# Side-chain replacements in a nanobody against a HicB family protein

The target is a bacterial HicB family protein.

Target sequence: MDIQKLKVTIELWQKEKWIVARIPELDIVARGETIEKAKENLMEVVKIQFAEMREMGTFEDYLAECGFVVRDDVVEQYSDIIGFEKQVLQVA

Starting nanobody, numbered sequentially along the chain: QVQLQESGGGLVQAGGSLRLSCAASGSIFSIISMGWYRQAPGKLRELVAAIYSNGRTGYADSVKGRFTISRDNAKNTVYLQMNSLKAEDTAVYYCNALIKDDGFNNPYWGQGTQVTVSS

Predicted complex (target, then binder):
């Protein structure tokens, strides 16, 4: 049975003219001139990598390294992002 | 900017062989993988074979034992040797490269080459 769904976070950042889209759980990063294009590019990379990892037999190991629990092709997340903070650090 | 150019498609009798080539050119930094995908009329595009930068390969079940992917790093070229071709192998074959450039993951696609297997 193949894994059908995976829950991930998409971070969106504005960097000059670019929108950067990142999936932190998978450490995959893409960019585009609009939010929609950045997310499209990101999802294309994901689709390619997952298809290739499946055919290479490395997909389940990769998901485990990313913090997912894979049992009988059912994917659960045993580590998840619970918050975001901005802090000012003293560096001098 | 990376460009991919496929070649080697054509018409072939069932049981025959073809060899596809895909030459990558342009500003090529770190290649993660190169691969072949195909799309038949009325069907979704599907992975056929891929080769990672470390040489590891993967194949769709429908082509295992018949198709072989290989790469010539000196020419930035990937090949697909297709043997024992069947009518169901008829499709447009697309070359793909996944390249990491300036910290970003970038997919590139060729324009496709037609493979037609007559029975």

All structures and binding outcomes here are computed predictions, not measurements.

## Round 1: Ser33 to His

The nanobody's Ser33, in CDR1, hydrogen-bonds to Glu52 on a target helix. The predicted effect of His is strongly unfavorable for binding, so the starting design remains the baseline. The variant has no reliable docked position. An imidazole ring is probably too bulky for a spot where a small hydroxyl reaches the carboxylate.

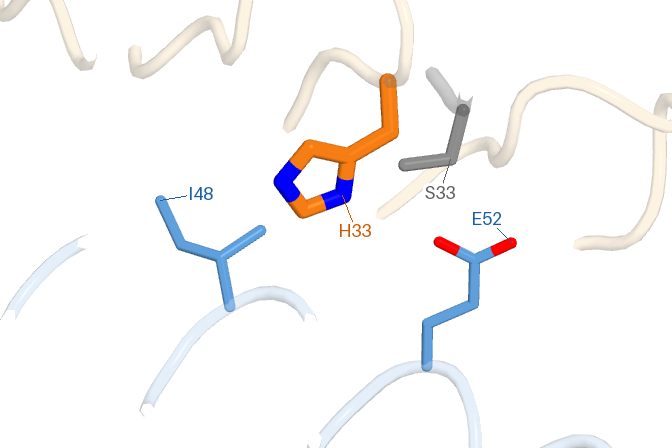
Ser33 to His near the target's Ile48 and Glu52, with the old side chain gray, the new one orange and target residues blue. Dashes in these pictures mark polar contacts in a single prediction; the text goes by what most predictions agree on, which may be fewer bonds.

## Round 2: Phe104 to Asn and Asn105 to Leu

In CDR3, Phe104 lies against the target's strand residues Val20, Val29, Ala30 and Arg31. Its neighbor Asn105 touches the target's Val45 and hydrogen-bonds to the Val29 backbone through both main chain and side chain. Against the baseline, the double variant is predicted to bind more weakly and is set aside. Its placement is uncertain. Losing either the aromatic surface or the amide could be responsible.

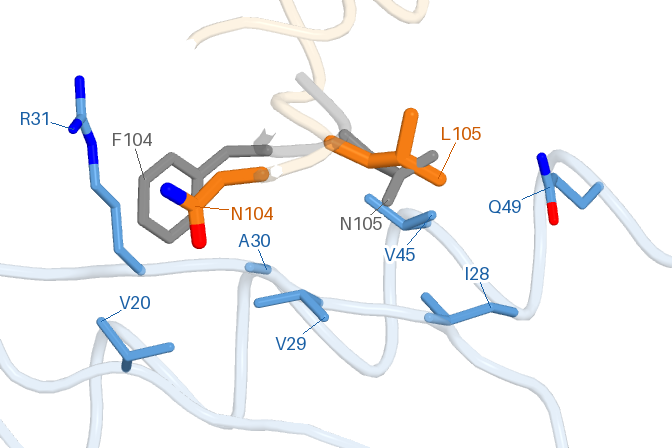
Phe104 to Asn and Asn105 to Leu, with target residues including Val20, Val29, Arg31 and Val45.

## Round 3: Ser33 to Gln

Gln offers a longer, flexible alternative to the serine that bonds to the target's Glu52. This variant is a drop, with far worse predicted binding and no settled pose. Gln and His can both donate hydrogen bonds, which suggests that size is the problem.

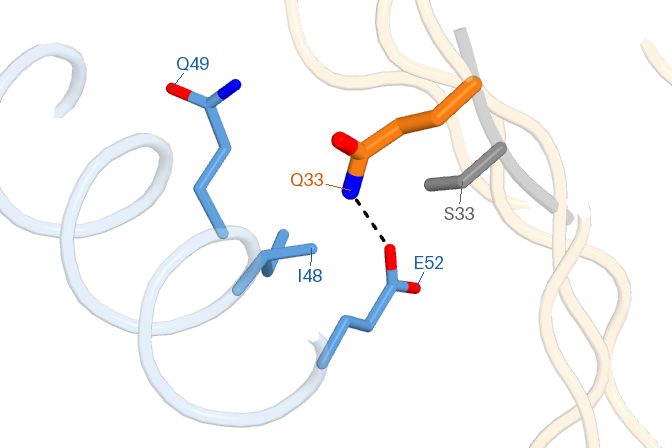
Ser33 to Gln beside the target's Ile48, Gln49 and Glu52.

## Round 4: Thr57 to Lys

Thr57, in CDR2, only grazes the target's Met56. The predicted effect is neutral, and Thr stays. Lys makes the same marginal contact, so this position probably contributes little. Elsewhere, the nanobody's Asn105 gains contact with the target's Ile28, while its Ala60 loses a backbone hydrogen bond to the target's Glu55.

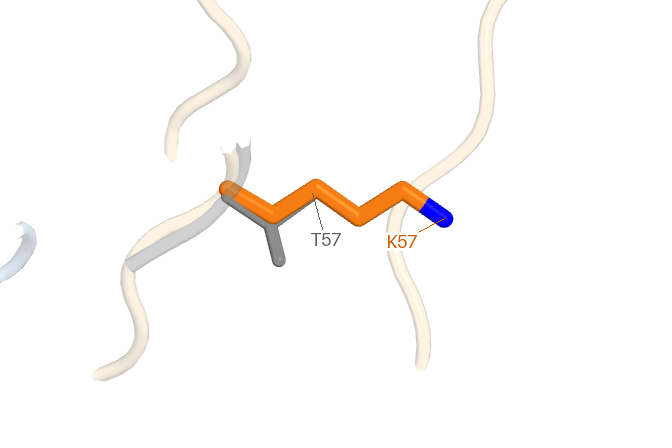
Thr57 to Lys, with no target residue close enough to draw.

## Round 5: Pro107 to Lys

Pro107, in CDR3, rests on the target's helical Glu44, Val45 and Ile48. The Lys variant is expected to bind more weakly than the baseline and is not kept. It cannot be placed with confidence. Despite the nearby glutamate, a long charged chain may be a poor match for the valine and isoleucine.

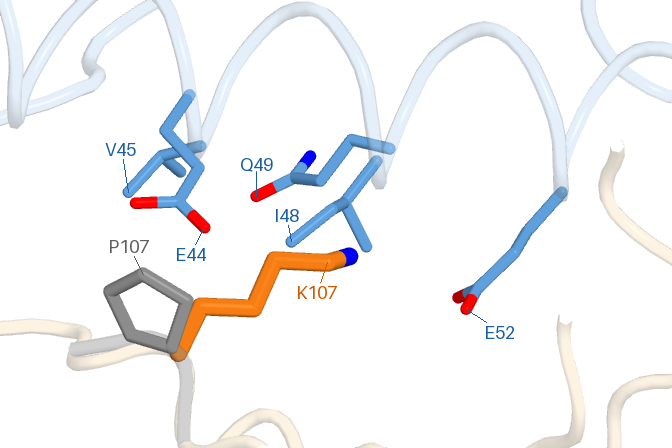
Pro107 to Lys, laid onto the earlier design's pose, with target residues including Glu44, Val45 and Ile48.

## Round 6: Ala50 to Tyr

Ala50, in CDR2, sits against the target's Glu52. The Tyr variant is dropped, since its modeled binding is much worse. No dependable complex emerges, plausibly because a phenol ring cannot fit where a methyl group already meets the helix.

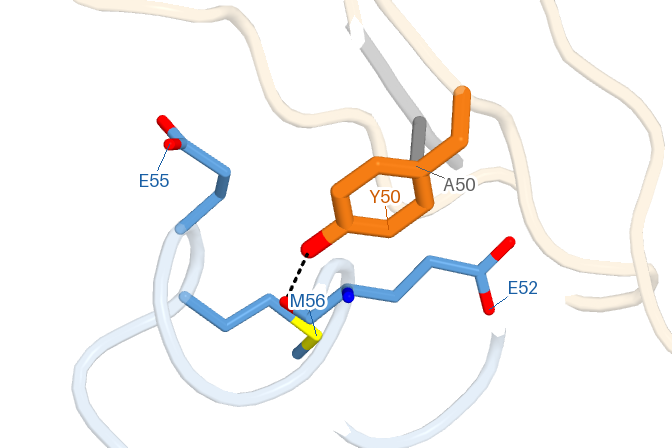
Ala50 to Tyr near the target's Glu52, Glu55 and Met56.

## Round 7: Lys100 to Arg

Lys100, in CDR3, has no consistent contact with the target. The predicted effect of Arg is favorable, and this variant becomes the baseline. Arg100 forms a salt bridge with the target's Asp27 and a hydrogen bond to that residue's backbone, while the nanobody's Asn105 picks up the target's Ile28. The charge is unchanged, so the gain likely comes from the guanidinium group, whose reach and multiple donors let it engage side chain and backbone together.

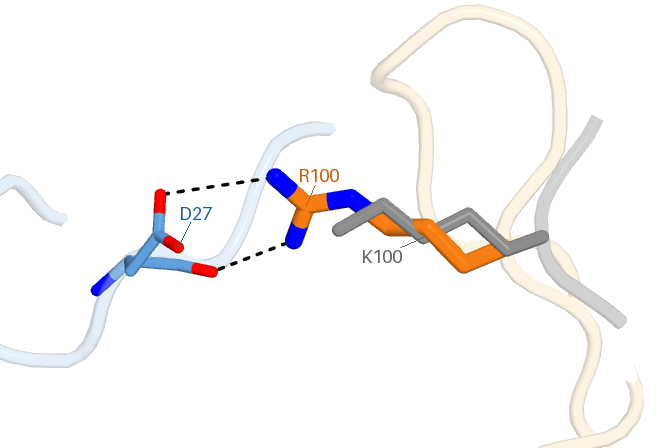
Lys100 to Arg beside the target's Asp27.

## Round 8: Asn96 to Gly

Asn96, at the base of CDR3, lightly brushes the target's Ile48 and Glu52. Compared with the baseline, the Gly variant is predicted to bind far more weakly, so Asn stays. The pose becomes unreliable. Such light contacts hardly explain so large a loss, but Gly may leave a cavity or loosen the loop.

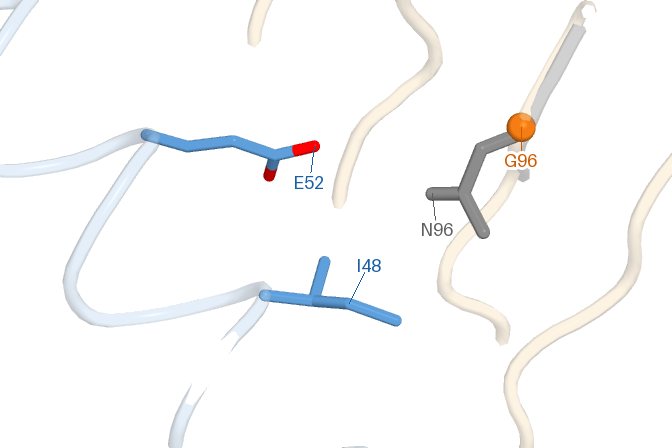
Asn96 to Gly near the target's Ile48 and Glu52.

## Round 9: Asn106 to Val

Asn106, in CDR3, makes no lasting contact with the target. The Val variant is a keeper, with better predicted binding, and joins Arg100 in the baseline. Val makes no lasting contact either, so the contacts do not explain the gain. Its branched side chain might favor a useful loop shape.

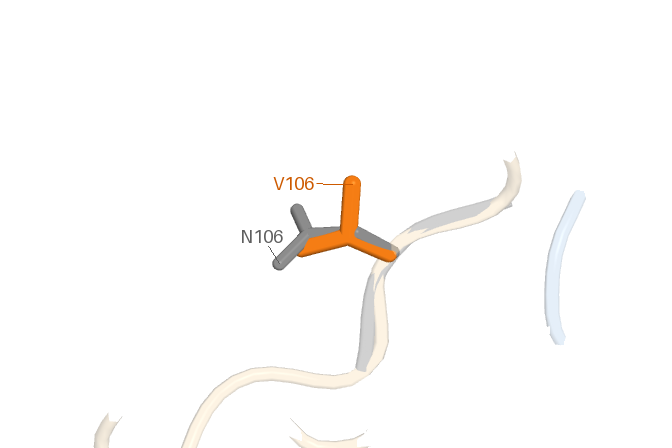
Asn106 to Val, with no target residue near enough to show.

## Round 10: Ala50 to Tyr and Tyr52 to Arg

In CDR2, Ala50 contacts the target's Glu52, and Tyr52 leans on the target's Met56. The predicted effect of the pair is strongly unfavorable, and neither is kept. There is no trustworthy pose. Tyr50 alone did similar damage on an earlier baseline, so it may be sufficient here, and Arg52 cannot be judged separately.

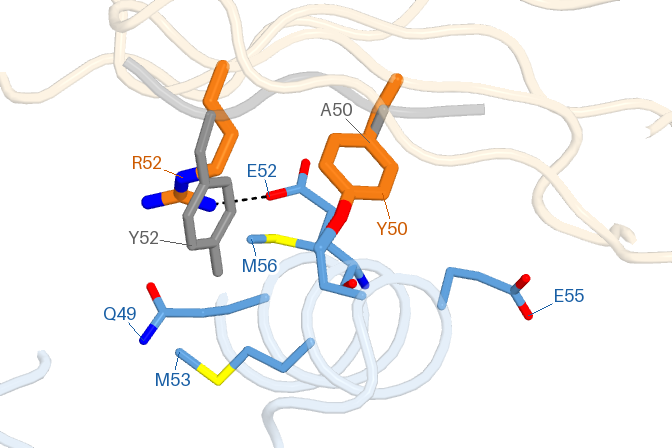
Ala50 to Tyr and Tyr52 to Arg, with target residues including Glu52, Glu55 and Met56.

## Round 11: Asn105 to Leu

Asn105 now touches the target's Ile28 and Val45 and makes both hydrogen bonds to the target's Val29 backbone. Relative to the baseline, Leu is expected to weaken binding greatly and is rejected.

Leu105 keeps the main-chain bond and touches the target's Val45 and Gln49, but loses the side-chain bond and the Ile28 contact. The nanobody's Leu98 also gains the target's Gln49, while its Arg100 loses both links to the target's Asp27. The amide probably positions CDR3 along the strand, something a similarly sized hydrocarbon cannot do.

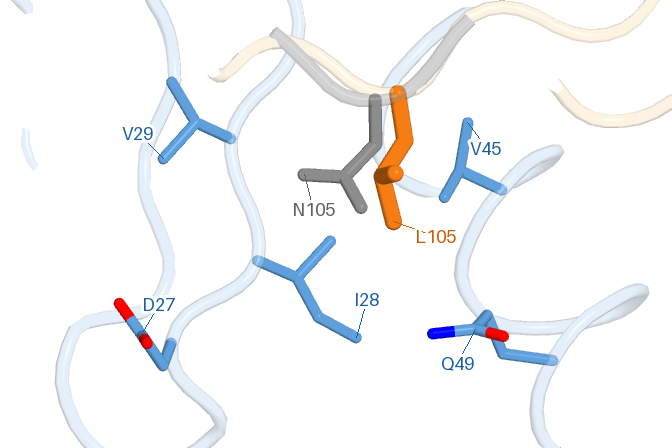
Asn105 to Leu among the target's Asp27, Ile28, Val29, Val45 and Gln49.

## Round 12: Ser33 to Gly

This replacement removes the hydroxyl that bonds to the target's Glu52. The variant is another drop, with worse predicted binding, though the penalty is smaller than those seen for His and Gln. Gly33 makes no stable contact. The nanobody's Tyr52 now touches and hydrogen-bonds to the target's Glu52, and its Leu98 meets the target's Gln49, apparently without making up the loss. Position 33 seems to need both small size and a donor.

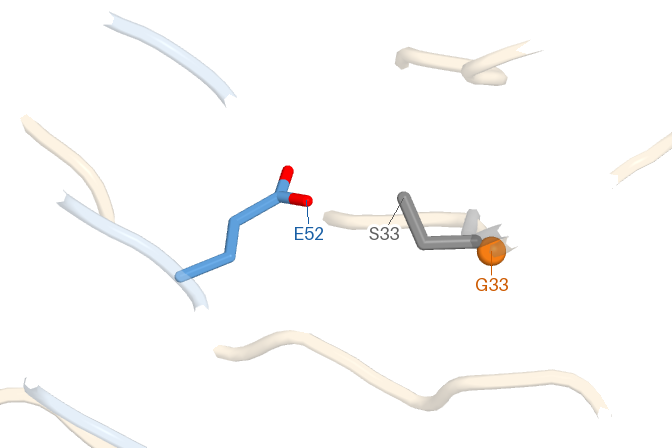
Ser33 to Gly beside the target's Glu52.

## Round 13: Gly58 to Pro

Gly58, in CDR2, skims the target's Glu55 and Met56. Pro has a strongly unfavorable predicted effect, and Gly is retained. The variant finds no convincing position on the target. Proline restricts the backbone and removes its NH, so it may distort the local strand or crowd the target helix.

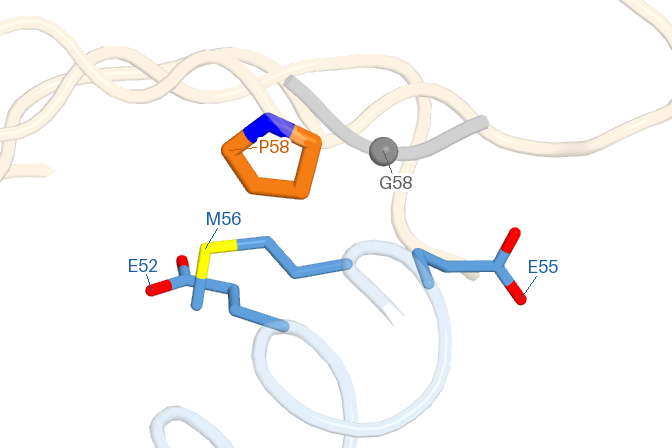
Gly58 to Pro near the target's Glu52, Glu55 and Met56.

## Round 14: Arg56 to Asn

Arg56, in CDR2, hydrogen-bonds to the backbone of the target's Met56 and contacts the target's Thr58. Variant and baseline are predicted to bind about equally, so Arg stays. Asn loses the bond and only brushes those two residues, suggesting that these contacts at the end of the helix add little.

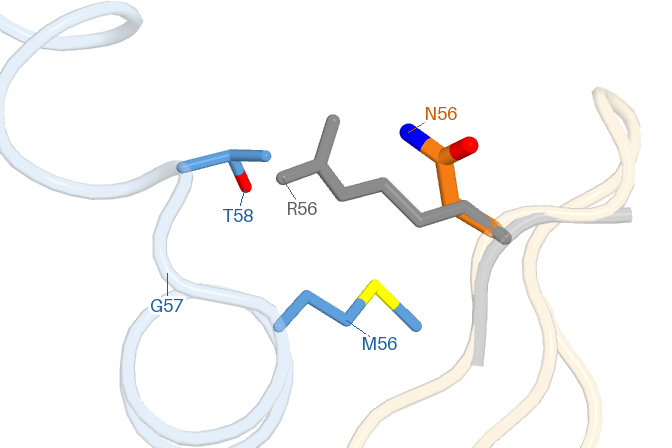
Arg56 to Asn beside the target's Met56, Gly57 and Thr58.

## Round 15: Phe104 to Gly

Phe104 covers the target's Val20, Val29, Ala30 and Arg31. The Gly variant is dropped, with far worse computed binding and no well-defined pose. The ring probably anchors CDR3 by burying nonpolar strand surface, which also fits the loss in the earlier pair containing Asn104.

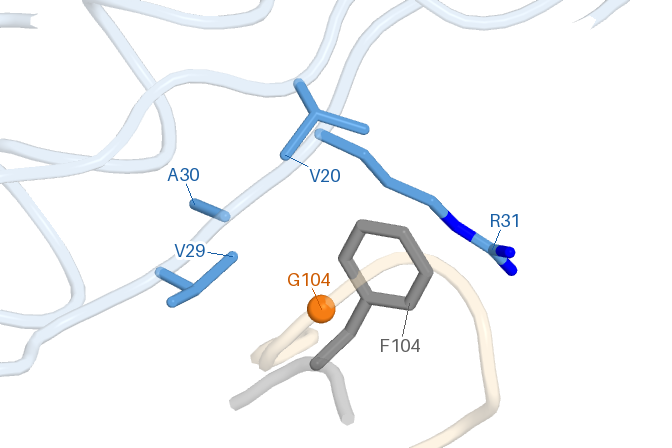
Phe104 to Gly against the target's Val20, Val29, Ala30 and Arg31.

## Round 16: Tyr52 to Gly and Pro107 to Ala

Tyr52 rests against the target's Met56, and Pro107 against the target's Glu44, Val45 and Ile48. The predicted effect of the pair is favorable, and both enter the baseline.

Gly52 and Ala107 only graze those same partners. However, the nanobody's Ala50, Asn96 and Leu98 gain contacts with the target's Met56, Ile48 and Gln49, respectively. Its Asp61 also no longer sits close to the target's like-charged Glu55. Smaller side chains may let the nanobody settle better against the helix, but neither replacement can be credited alone.

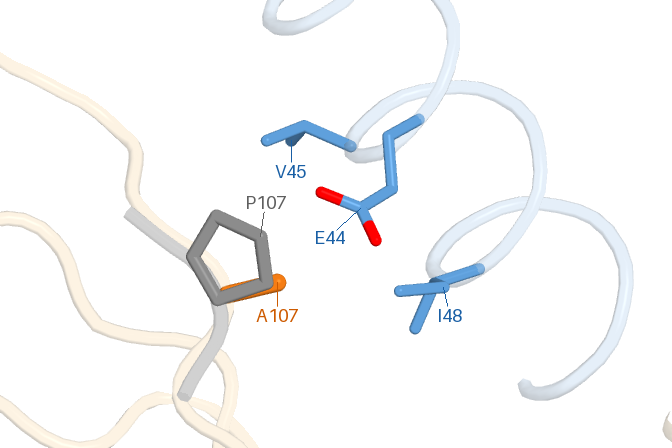
Pro107 to Ala beside the target's Glu44, Val45 and Ile48.

## The resulting design

The best design overall carries Tyr52 to Gly, Lys100 to Arg, Asn106 to Val and Pro107 to Ala. It has a confidently modeled interface and is predicted to bind far better than the starting nanobody.

Final sequence: QVQLQESGGGLVQAGGSLRLSCAASGSIFSIISMGWYRQAPGKLRELVAAIGSNGRTGYADSVKGRFTISRDNAKNTVYLQMNSLKAEDTAVYYCNALIRDDGFNVAYWGQGTQVTVSS

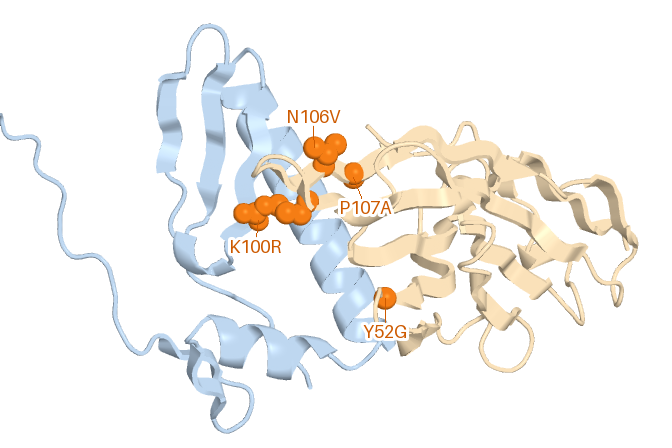
The whole final complex, with the target pale blue, the nanobody pale orange and side chains that differ from the start as orange spheres.

## What this target wants from a binder

Along the target's strands, the predictions favor three CDR3 side chains: an aromatic Phe104 over Val20 and Val29 through Arg31, an Asn105 amide bonded to the Val29 backbone, and an Arg100 paired with Asp27.

On the helix, they favor a small donor, Ser33, facing the target's Glu52, with a compact Ala50 nearby and Asn96 against the target's Ile48. The nanobody's Tyr37 and Trp109 hydrogen-bond to the target's Glu52 and Glu44, respectively, and its Leu47 and Leu98 supply nonpolar contact, though these four were never varied. The nanobody's Val106 is favored for unclear reasons, and its Gly52 and Ala107 are supported only as a pair.

In the nanobody, the predictions argue against bulk at 33 or 50, Lys at 107, Pro at 58, Leu at 105, and Gly at 33, 96 or 104. Positions 56 and 57 look more forgiving, each tolerating the one replacement tried.